# Fitting a helical minibinder to the ferric uptake regulation protein

This site asks a binder to cover aromatic and aliphatic side chains while also satisfying the hydroxyls, amides and positive charges scattered among them. The target is the ferric uptake regulation protein from Alphaproteobacteria, and the binder is a 67-residue helical miniprotein.

Target sequence: MSLKKNNETHANKVYNFLKKKKKPLSAYEILKELASEGISAPTTIYRALNKLVSNGLIHKIESLNAWTVCCGNHDNKVPIFEICKSCGNVTEHLDINIANSIKSLSEKTGFLADNPIFEIHGQCNDCI

Starting binder: GSELDDLMNSFFPDMQRLVDLMSEAGAADDEEFVRQNRSKLSRRVQRLYRRFMRLWRAEEAARRAAQ

The two are predicted to dock like this:
Amino acid sequence: MSLKKNNETHANKVYNFLKKKKKPLSAYEILKELASEGISAPTTIYRALNKLVSNGLIHKIESLNAWTVCCGNHDNKVPIFEICKSCGNVTEHLDINIANSIKSLSEKTGFLADNPIFEIHGQCNDCI
Amino acid sequence: GSELDDLMNSFFPDMQRLVDLMSEAGAADDEEFVRQNRSKLSRRVQRLYRRFMRLWRAEEAARRAAQ
């Protein structure tokens, strides 16, 4: 049996928890779950979330004040989060056509869009 | 429960600033850092942090007493 150390970084613990839950979670929900594992300071949760966002592993969904696991590589694409109002499921889609439309709008208005993200509230197939 | 969630959500931009200042100083203990660096933190950050920690500690104590 390995005497493997339990020095998993706080960021790894947060990431693994988000992966298991398969839904967006608020910082408080994450803090509450990980308190039993010795993570009891809110700054520790935010520090972990900041690191995970900067590494491209999770996204903050601003309309929910919650974080969710990133679905993949976003090269030249805009992430679109579809949020079901009935069950709370969130799905990420990556779309280049929307990215091209934002570019066209930016050329007309002169506003330089930086890392655009779409959050769309509606109903999923299971709740229609 | 939901009061702590609401506080933490409304506290996010302020908490981000606290985390940034701690990183610049190489600090790991947020309660000690807040106590020692009041002049670097807005009154809003200090007030929200203290309120959150009081409620959070009370909830932790209640969970331990129930075990």
């Amino acid at each position: 049996m390995s005497l493997k150390k339990n020095n998993e970084t706080h960021a790894n613990k947060v990431y693994n928890f988000l992966k298991k839950k398969k839904k967006p979670l608020s910082a408080y929900e994450i803090l509450k779950e990980l308190a039993s594992e010795g993570i009891s300071a809110p700054t520790t949760i935010y520090r972990a979330l900041n690191k995970l966002v900067s590494n491209g592993l999770i996204h903050k969904i601003e309309s929910l004040n919650a974080w969710t696991v990133c679905c993949g590589n976003h090269d030249n694409k805009v992430p679109i989060f579809e949020i079901c109002k009935s069950c709370g499921n969130v799905t990420e889609h990556l779309d280049i056509n929307i990215a091209n439309s934002i570019k066209s709008l930016s050329e007309k208005t002169g506003f330089l869009a930086d890392n655009p993200i779409f959050e769309i509230h509606g109903q999923c197939n299971d709740c229609i | 429960g939901s009061e702590l969630d609401d506080l933490m959500n409304s506290f996010f931009p302020d908490m981000q600033r606290l985390v940034d200042l701690m990183s610049e100083a190489g600090a790991a203990d947020d309660e000690e850092f807040v106590r020692q660096n009041r002049s670097k933190l807005s009154r809003r950050v200090q007030r929200l942090y203290r309120r959150f920690m009081r409620l959070w500690r009370a909830e932790e104590a209640a969970r331990r007493a129930a075990q």

Every structure and binding effect described here is a computational prediction, with no experimental measurement behind it. Each mutant is built on the best design so far, the template, and compared with it. Changes are always made in the binder.

## Serine in place of Asp5, glutamate in place of Met8, glycine in place of Phe12

All three lie in the binder's first helix. Asp5 hydrogen-bonds to target Ser26, Met8 nestles among target Ala27, Tyr28, Leu31, Pro42 and Tyr46, and Phe12 covers target Tyr46, Lys60 and Trp67.

Predicted binding is about the same, so the template stays. Ser5 loses the hydrogen bond and Gly12 most of the contact, but Glu8 hydrogen-bonds to target Tyr46 and Asn65, perhaps compensating.

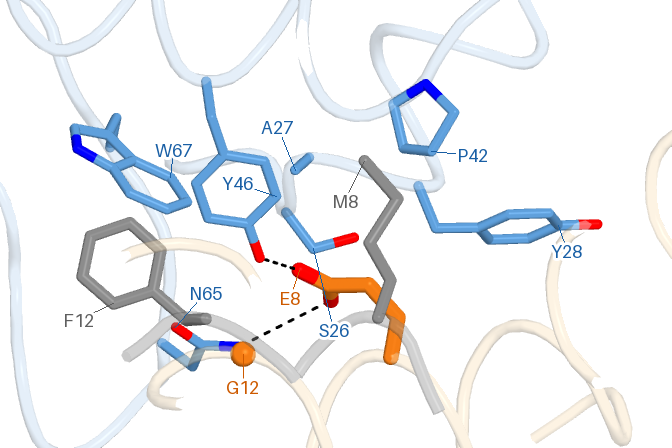
Glutamate in place of Met8 and glycine in place of Phe12 near target Tyr28, Tyr46 and Trp67, with old side chains gray, new ones orange and target residues blue. In every panel, a dashed line is a polar contact in that particular model; the text counts only contacts that most of the models share.

## Tryptophan in place of Leu4, threonine in place of Val19, leucine in place of Glu59

Leu4 rests against target Tyr28, to which Glu59, in the third helix, hydrogen-bonds. Val19 meets target Thr43 and Arg47.

This mutant is a far poorer predicted binder and cannot be placed reliably on the target. Altering two partners of that tyrosine at once may be responsible, though Thr19 could also contribute.

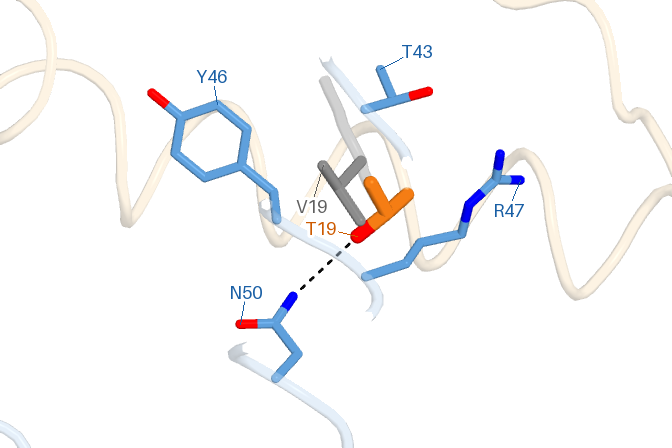
Threonine in place of Val19, with target Thr43, Tyr46, Arg47 and Asn50.

## Glutamate in place of Met8, isoleucine in place of Phe52

Met8 and the third helix's Phe52 share a nonpolar patch formed by target Leu31 and Pro42.

The predicted effect is strongly negative, and the binding geometry becomes uncertain. Glu8 is tolerated in the first mutant, so the trouble may lie with Ile52 or with uncovering the patch from both sides.

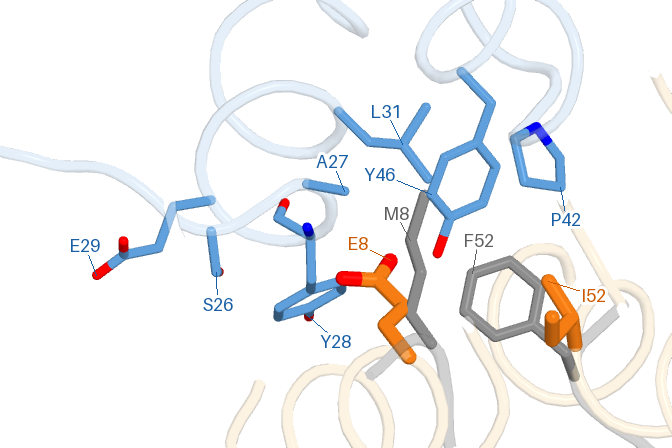
Glutamate in place of Met8 and isoleucine in place of Phe52, overlaid on the template's pose near target Leu31, Pro42 and Tyr46.

## Leucine in place of Met22, glutamine in place of Glu60

Met22, late in the first helix, touches target Thr43. Glu60 only grazes target Ala35 and Ser40.

The mutant is predicted to bind more tightly and becomes the template. Leu22 reaches both Thr43 and Arg47 of the target, while Gln60 stays peripheral. In the binder's second helix, Asp30 gains hydrogen bonds to target Thr44 and a salt bridge to Arg47. Leucine may help organize this polar cluster, although neither change is tested alone.

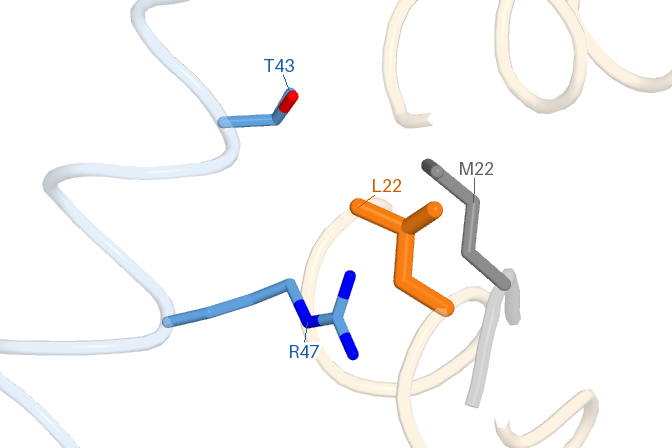
Leucine in place of Met22, beside target Thr43 and Arg47.

## Leucine in place of Asp5, glutamate in place of Gln16

Asp5 and Gln16 hydrogen-bond to target Ser26 and Asn50, respectively.

Together the changes are predicted to diminish binding. Leu5 still meets target Tyr28 but has no polar group for the serine, and Glu16 leaves the asparagine, merely brushing target Lys60. Losing both hydrogen bonds is a plausible cause.

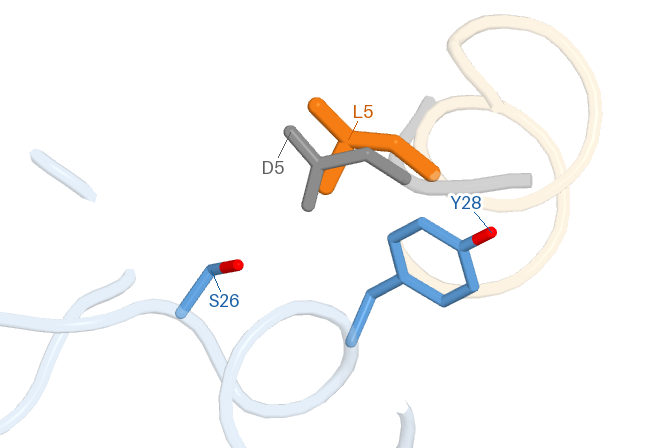
Leucine in place of Asp5, near target Ser26 and Tyr28.

## Glutamate in place of Asp5, tyrosine in place of Phe12

Asp5 engages target Ser26 and Tyr28, and Phe12 spans target Tyr46, Lys60 and Trp67.

Predicted binding hardly moves, and neither change is kept. Glu5 preserves both of the aspartate's contacts. Tyr12 stays against Tyr46 but gives up the other two partners for a hydrogen bond to target Asn50, apparently an even trade.

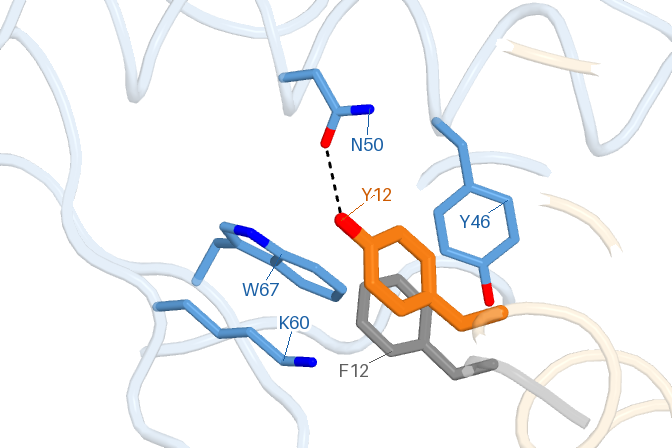
Tyrosine in place of Phe12, with target Tyr46, Asn50, Lys60 and Trp67.

## Tyrosine in place of Ser2, isoleucine in place of Val19

Ser2, ahead of the first helix, skims target Tyr28. In this template Val19 leans on target Arg47.

The result is a poorer predicted binder. Tyr2 finds no lasting partner, whereas Ile19 keeps the arginine and adds target Tyr46. These contacts do not readily explain the decline.

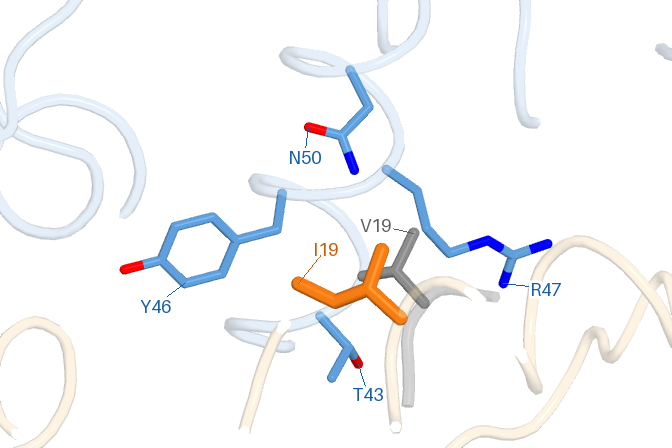
Isoleucine in place of Val19, with target Thr43, Tyr46, Arg47 and Asn50.

## Valine in place of Phe12, asparagine in place of Val34

Phe12 lies across target Tyr46, Lys60 and Trp67, while Val34, in the second helix, only just reaches target Thr43.

This mutant is predicted to bind more weakly. Val12 makes only glancing contacts. Asn34 hydrogen-bonds to Thr43, but the binder's Asp30 no longer sits snugly against that threonine. Either disturbance could matter; the earlier tolerance of Gly12 argues against blaming lost bulk alone.

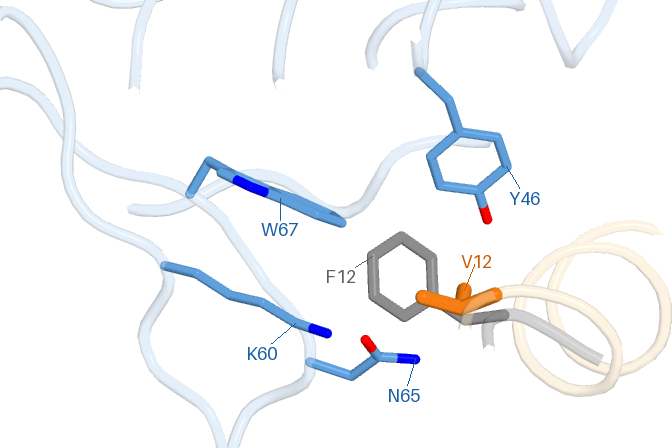
Valine in place of Phe12, near target Tyr46, Lys60, Asn65 and Trp67.

## Isoleucine in place of Leu4, leucine in place of Phe12

Leu4 contacts target Tyr28 and, two helical turns later, Phe12 contacts target Tyr46, Lys60 and Trp67.

Conservative as they look, the changes have a strongly negative predicted effect, and no dependable complex emerges. Side-chain shape may matter here, since isoleucine branches closer to the backbone and leucine lacks a flat ring.

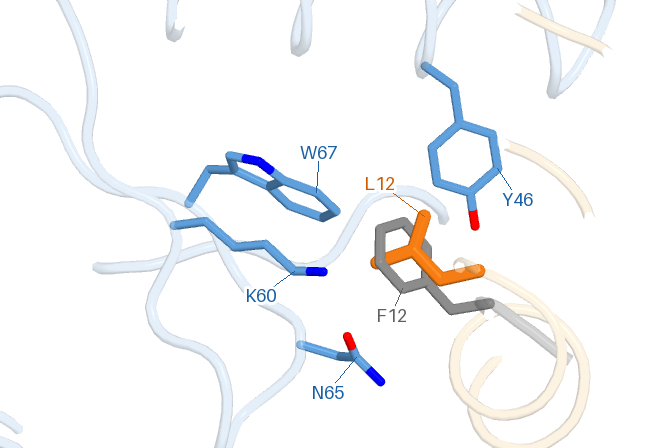
Leucine in place of Phe12, with target Tyr46, Lys60, Asn65 and Trp67.

## Arginine in place of Asn9, aspartate in place of Ser23, methionine in place of Phe52

Asn9 lightly touches target Tyr46 and Asn65, and Ser23 has no consistent partner. Phe52 now sits against target Tyr28, Leu31 and Pro42.

The combination is predicted to boost binding, and all three changes enter the template. Arg9 hydrogen-bonds to the backbone of target Leu64, Asp23 forms a salt bridge with target Arg47, and Met52 retains only Pro42. The new polar links probably outweigh the losses, which include the bonds from binder Asp30 to target Thr44.

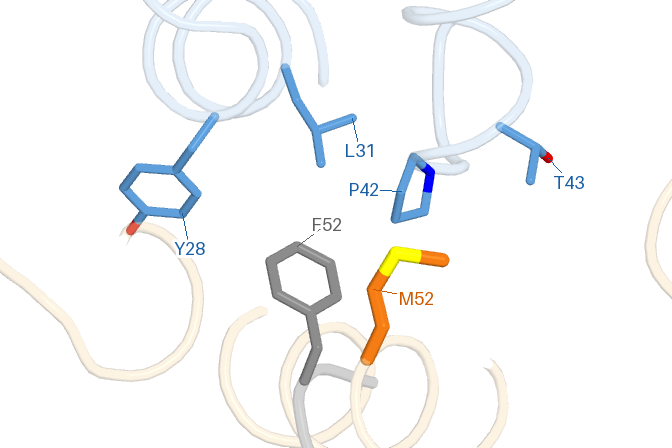
Methionine in place of Phe52, near target Tyr28, Leu31, Pro42 and Thr43.

## Tryptophan in place of Leu22, glutamate in place of Asp23

Both residues engage target Arg47, Asp23 through its salt bridge and Leu22 through side-chain contact and a backbone hydrogen bond. Leu22 also meets target Thr43.

Weaker binding is predicted. Trp22 keeps both neighbors but loses the backbone bond, and Glu23 fails to form the salt bridge. The charge is unchanged, which suggests that its placement matters.

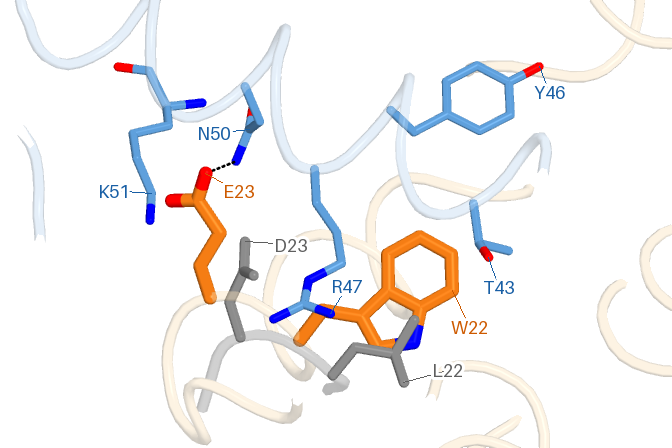
Tryptophan in place of Leu22 and glutamate in place of Asp23, near target Thr43 and Arg47.

## Tyrosine in place of Arg9, methionine in place of Phe12, phenylalanine in place of Trp56

Arg9 bonds to the backbone of target Leu64, and Phe12 covers target Tyr46, Lys60 and Trp67. Trp56, in the third helix, lies against target Leu31, Ala35, Ser40 and Pro42, hydrogen-bonding to the serine's backbone.

The predicted effect is roughly neutral, leaving the template as it is. Both hydrogen bonds disappear, but Tyr9 meets target Asn65, Met12 keeps Tyr46, and Phe56 covers the same patch plus target Ala41. Nonpolar coverage may be the tryptophan's main job.

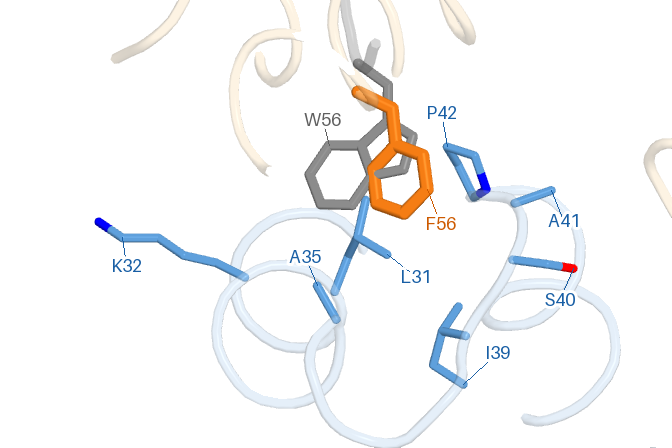
Phenylalanine in place of Trp56, with target Leu31, Ala35, Ser40, Ala41 and Pro42.

## Phenylalanine in place of Asp20, isoleucine in place of Leu48

Asp20, in the first helix, makes faint contact with target Asn50. Leu48, in the third, has no regular contact with the target.

This mutant is a better predicted binder and takes over as the template. Neither new side chain holds on to the target, yet binder Asp30 recovers its hydrogen bonds to target Thr44, and Asp23 settles against target Arg47. The benefit seems indirect, perhaps a small adjustment of the helices.

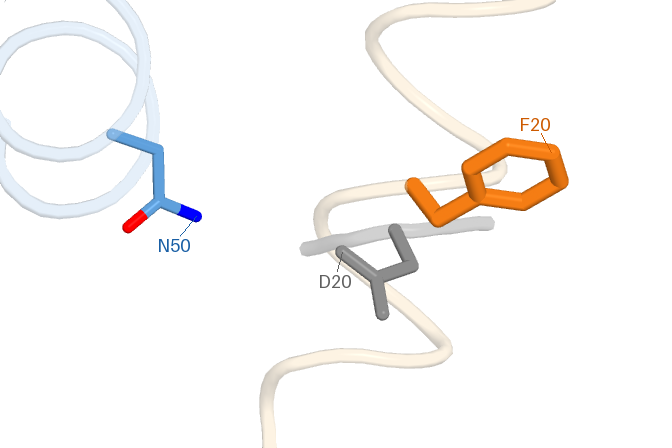
Phenylalanine in place of Asp20, shown with target Asn50.

## Leucine in place of Met8, aspartate in place of Leu22

Met8 fits among target Ala27, Tyr28, Leu31, Pro42 and Tyr46, while Leu22 adjoins target Thr43 and Arg47.

The mutant is predicted to bind much more weakly, and the binder shifts on the target. Leu8 misses Ala27 and Leu31, Asp22 loses its hold entirely, and binder Asp5 lets go of target Ser26. Loosening both ends of the first helix probably explains the drop.

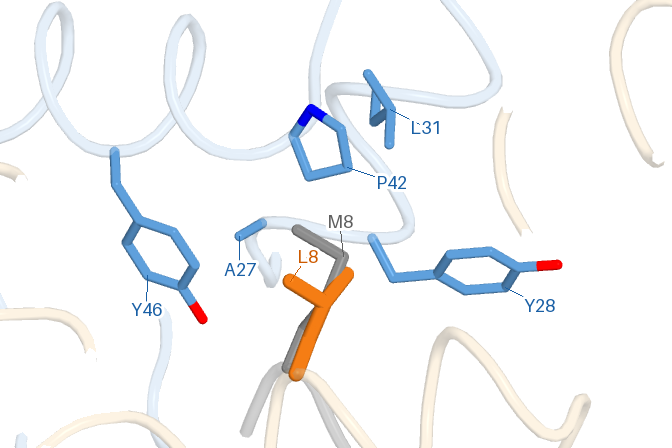
Leucine in place of Met8, among target Ala27, Tyr28, Leu31, Pro42 and Tyr46.

## Asparagine in place of Met8, glutamate in place of Met15

Both methionines flank target Tyr46, with Met8 also reaching toward target Leu31 and Pro42.

The pair is predicted to diminish binding sharply, leaving no trustworthy arrangement to inspect. Putting two polar groups into this largely nonpolar stretch may cost more in shed water than they recover in bonds.

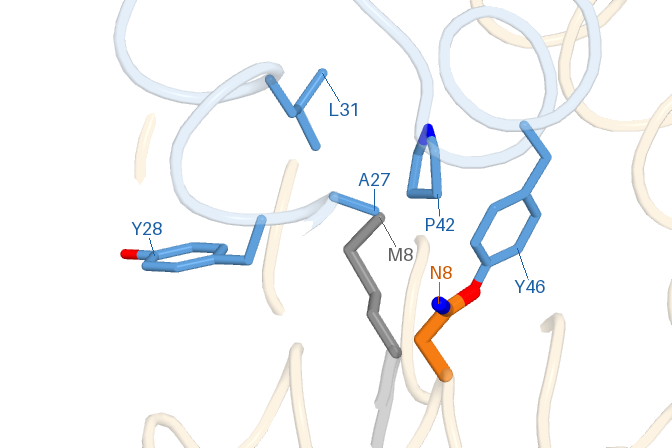
Asparagine in place of Met8, overlaid on the template's pose near target Tyr28, Leu31, Pro42 and Tyr46.

## Glutamate in place of Met8, valine in place of Phe12, glutamate in place of Gln60

Met8 and Phe12 together cover the target from Tyr28 across Tyr46 to Trp67. Gln60 just brushes target Ala35.

Here the outcome is a far poorer predicted binder. Glu8 keeps Tyr46 but swaps its other partners for a salt bridge with target Lys60. Val12 and Glu60 make no sustained contact, and binder Gln16 loses target Asn50. Unlike in the first mutant, Glu8 abandons Ala27 and Tyr28, which may account for the difference.

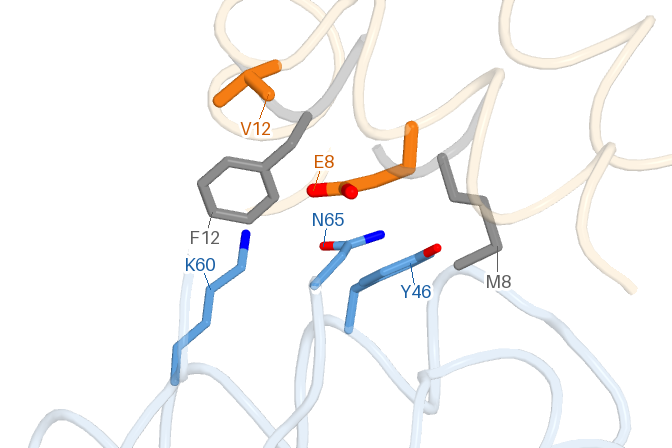
Glutamate in place of Met8 and valine in place of Phe12, with the old binder overlaid on the new pose near target Tyr46, Lys60 and Asn65.

## Asparagine in place of Phe12, arginine in place of Glu59

Phe12 sits against target Tyr46, Lys60 and Trp67, and Glu59 both touches and hydrogen-bonds to target Tyr28.

Binding is predicted to be much weaker, with the binder's position unresolved. Arginine cannot accept a hydrogen bond as glutamate does, and asparagine suits an aromatic surface poorly, but the two effects cannot be separated.

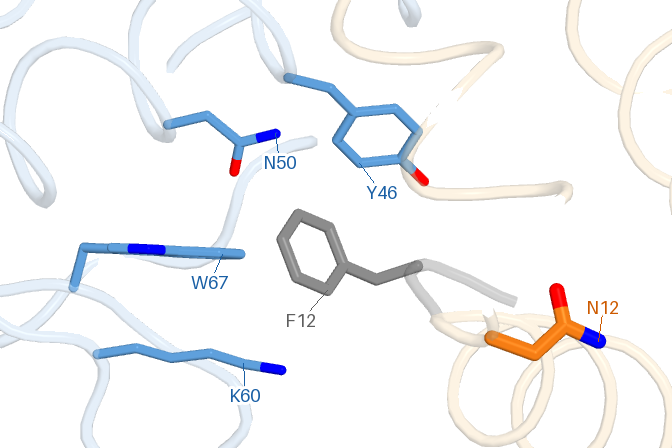
Asparagine in place of Phe12, overlaid on the template's pose near target Tyr46, Asn50, Lys60 and Trp67.

## What this target asks of a binder

The best design is the template carrying Arg9, Phe20, Leu22, Asp23, Ile48, Met52 and Gln60. It is a far better predicted binder than the starting design, and its interface is modelled with confidence.

Final binder: GSELDDLMRSFFPDMQRLVFLLDEAGAADDEEFVRQNRSKLSRRVQRIYRRMMRLWRAEQAARRAAQ

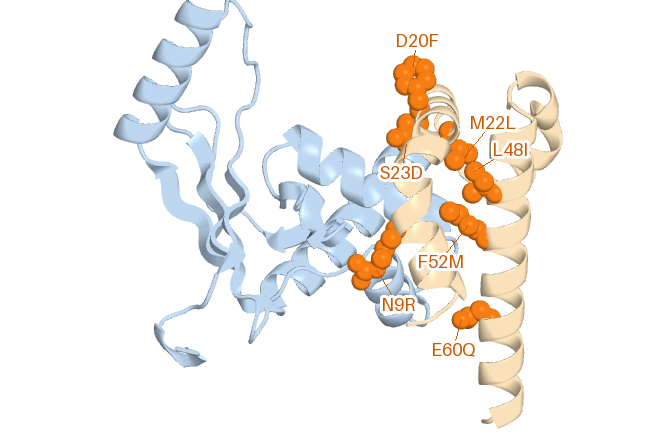
The final complex, with the target pale blue, the binder pale orange and side chains that differ from the start as orange spheres.

The predictions favor a nonpolar center, with binder Met8, Phe12, Met15 and Met52 around target Tyr46, and an aromatic residue at binder position 56 over target Leu31 and Pro42. Position 12 accepts tyrosine, methionine or even glycine in some combinations, though no mutant altering it improves on its template.

Around that center, they favor well-placed polar partners. Binder Asp23 and Asp30 pair with target Arg47, with Leu22 alongside and Asp30 also bonding to target Thr43 and Thr44. Binder Asp5, Arg9 and Gln16 bond to target Ser26, the Leu64 backbone and Asn50, while binder Leu4 and Glu59 attend to target Tyr28.

The predictions disfavor replacing Leu4 or Glu59, putting tryptophan or aspartate at 22, lengthening Asp23 and, in most combinations, replacing Met8. Because every mutant carries several changes, these preferences are firmer for the combinations than for any single side chain.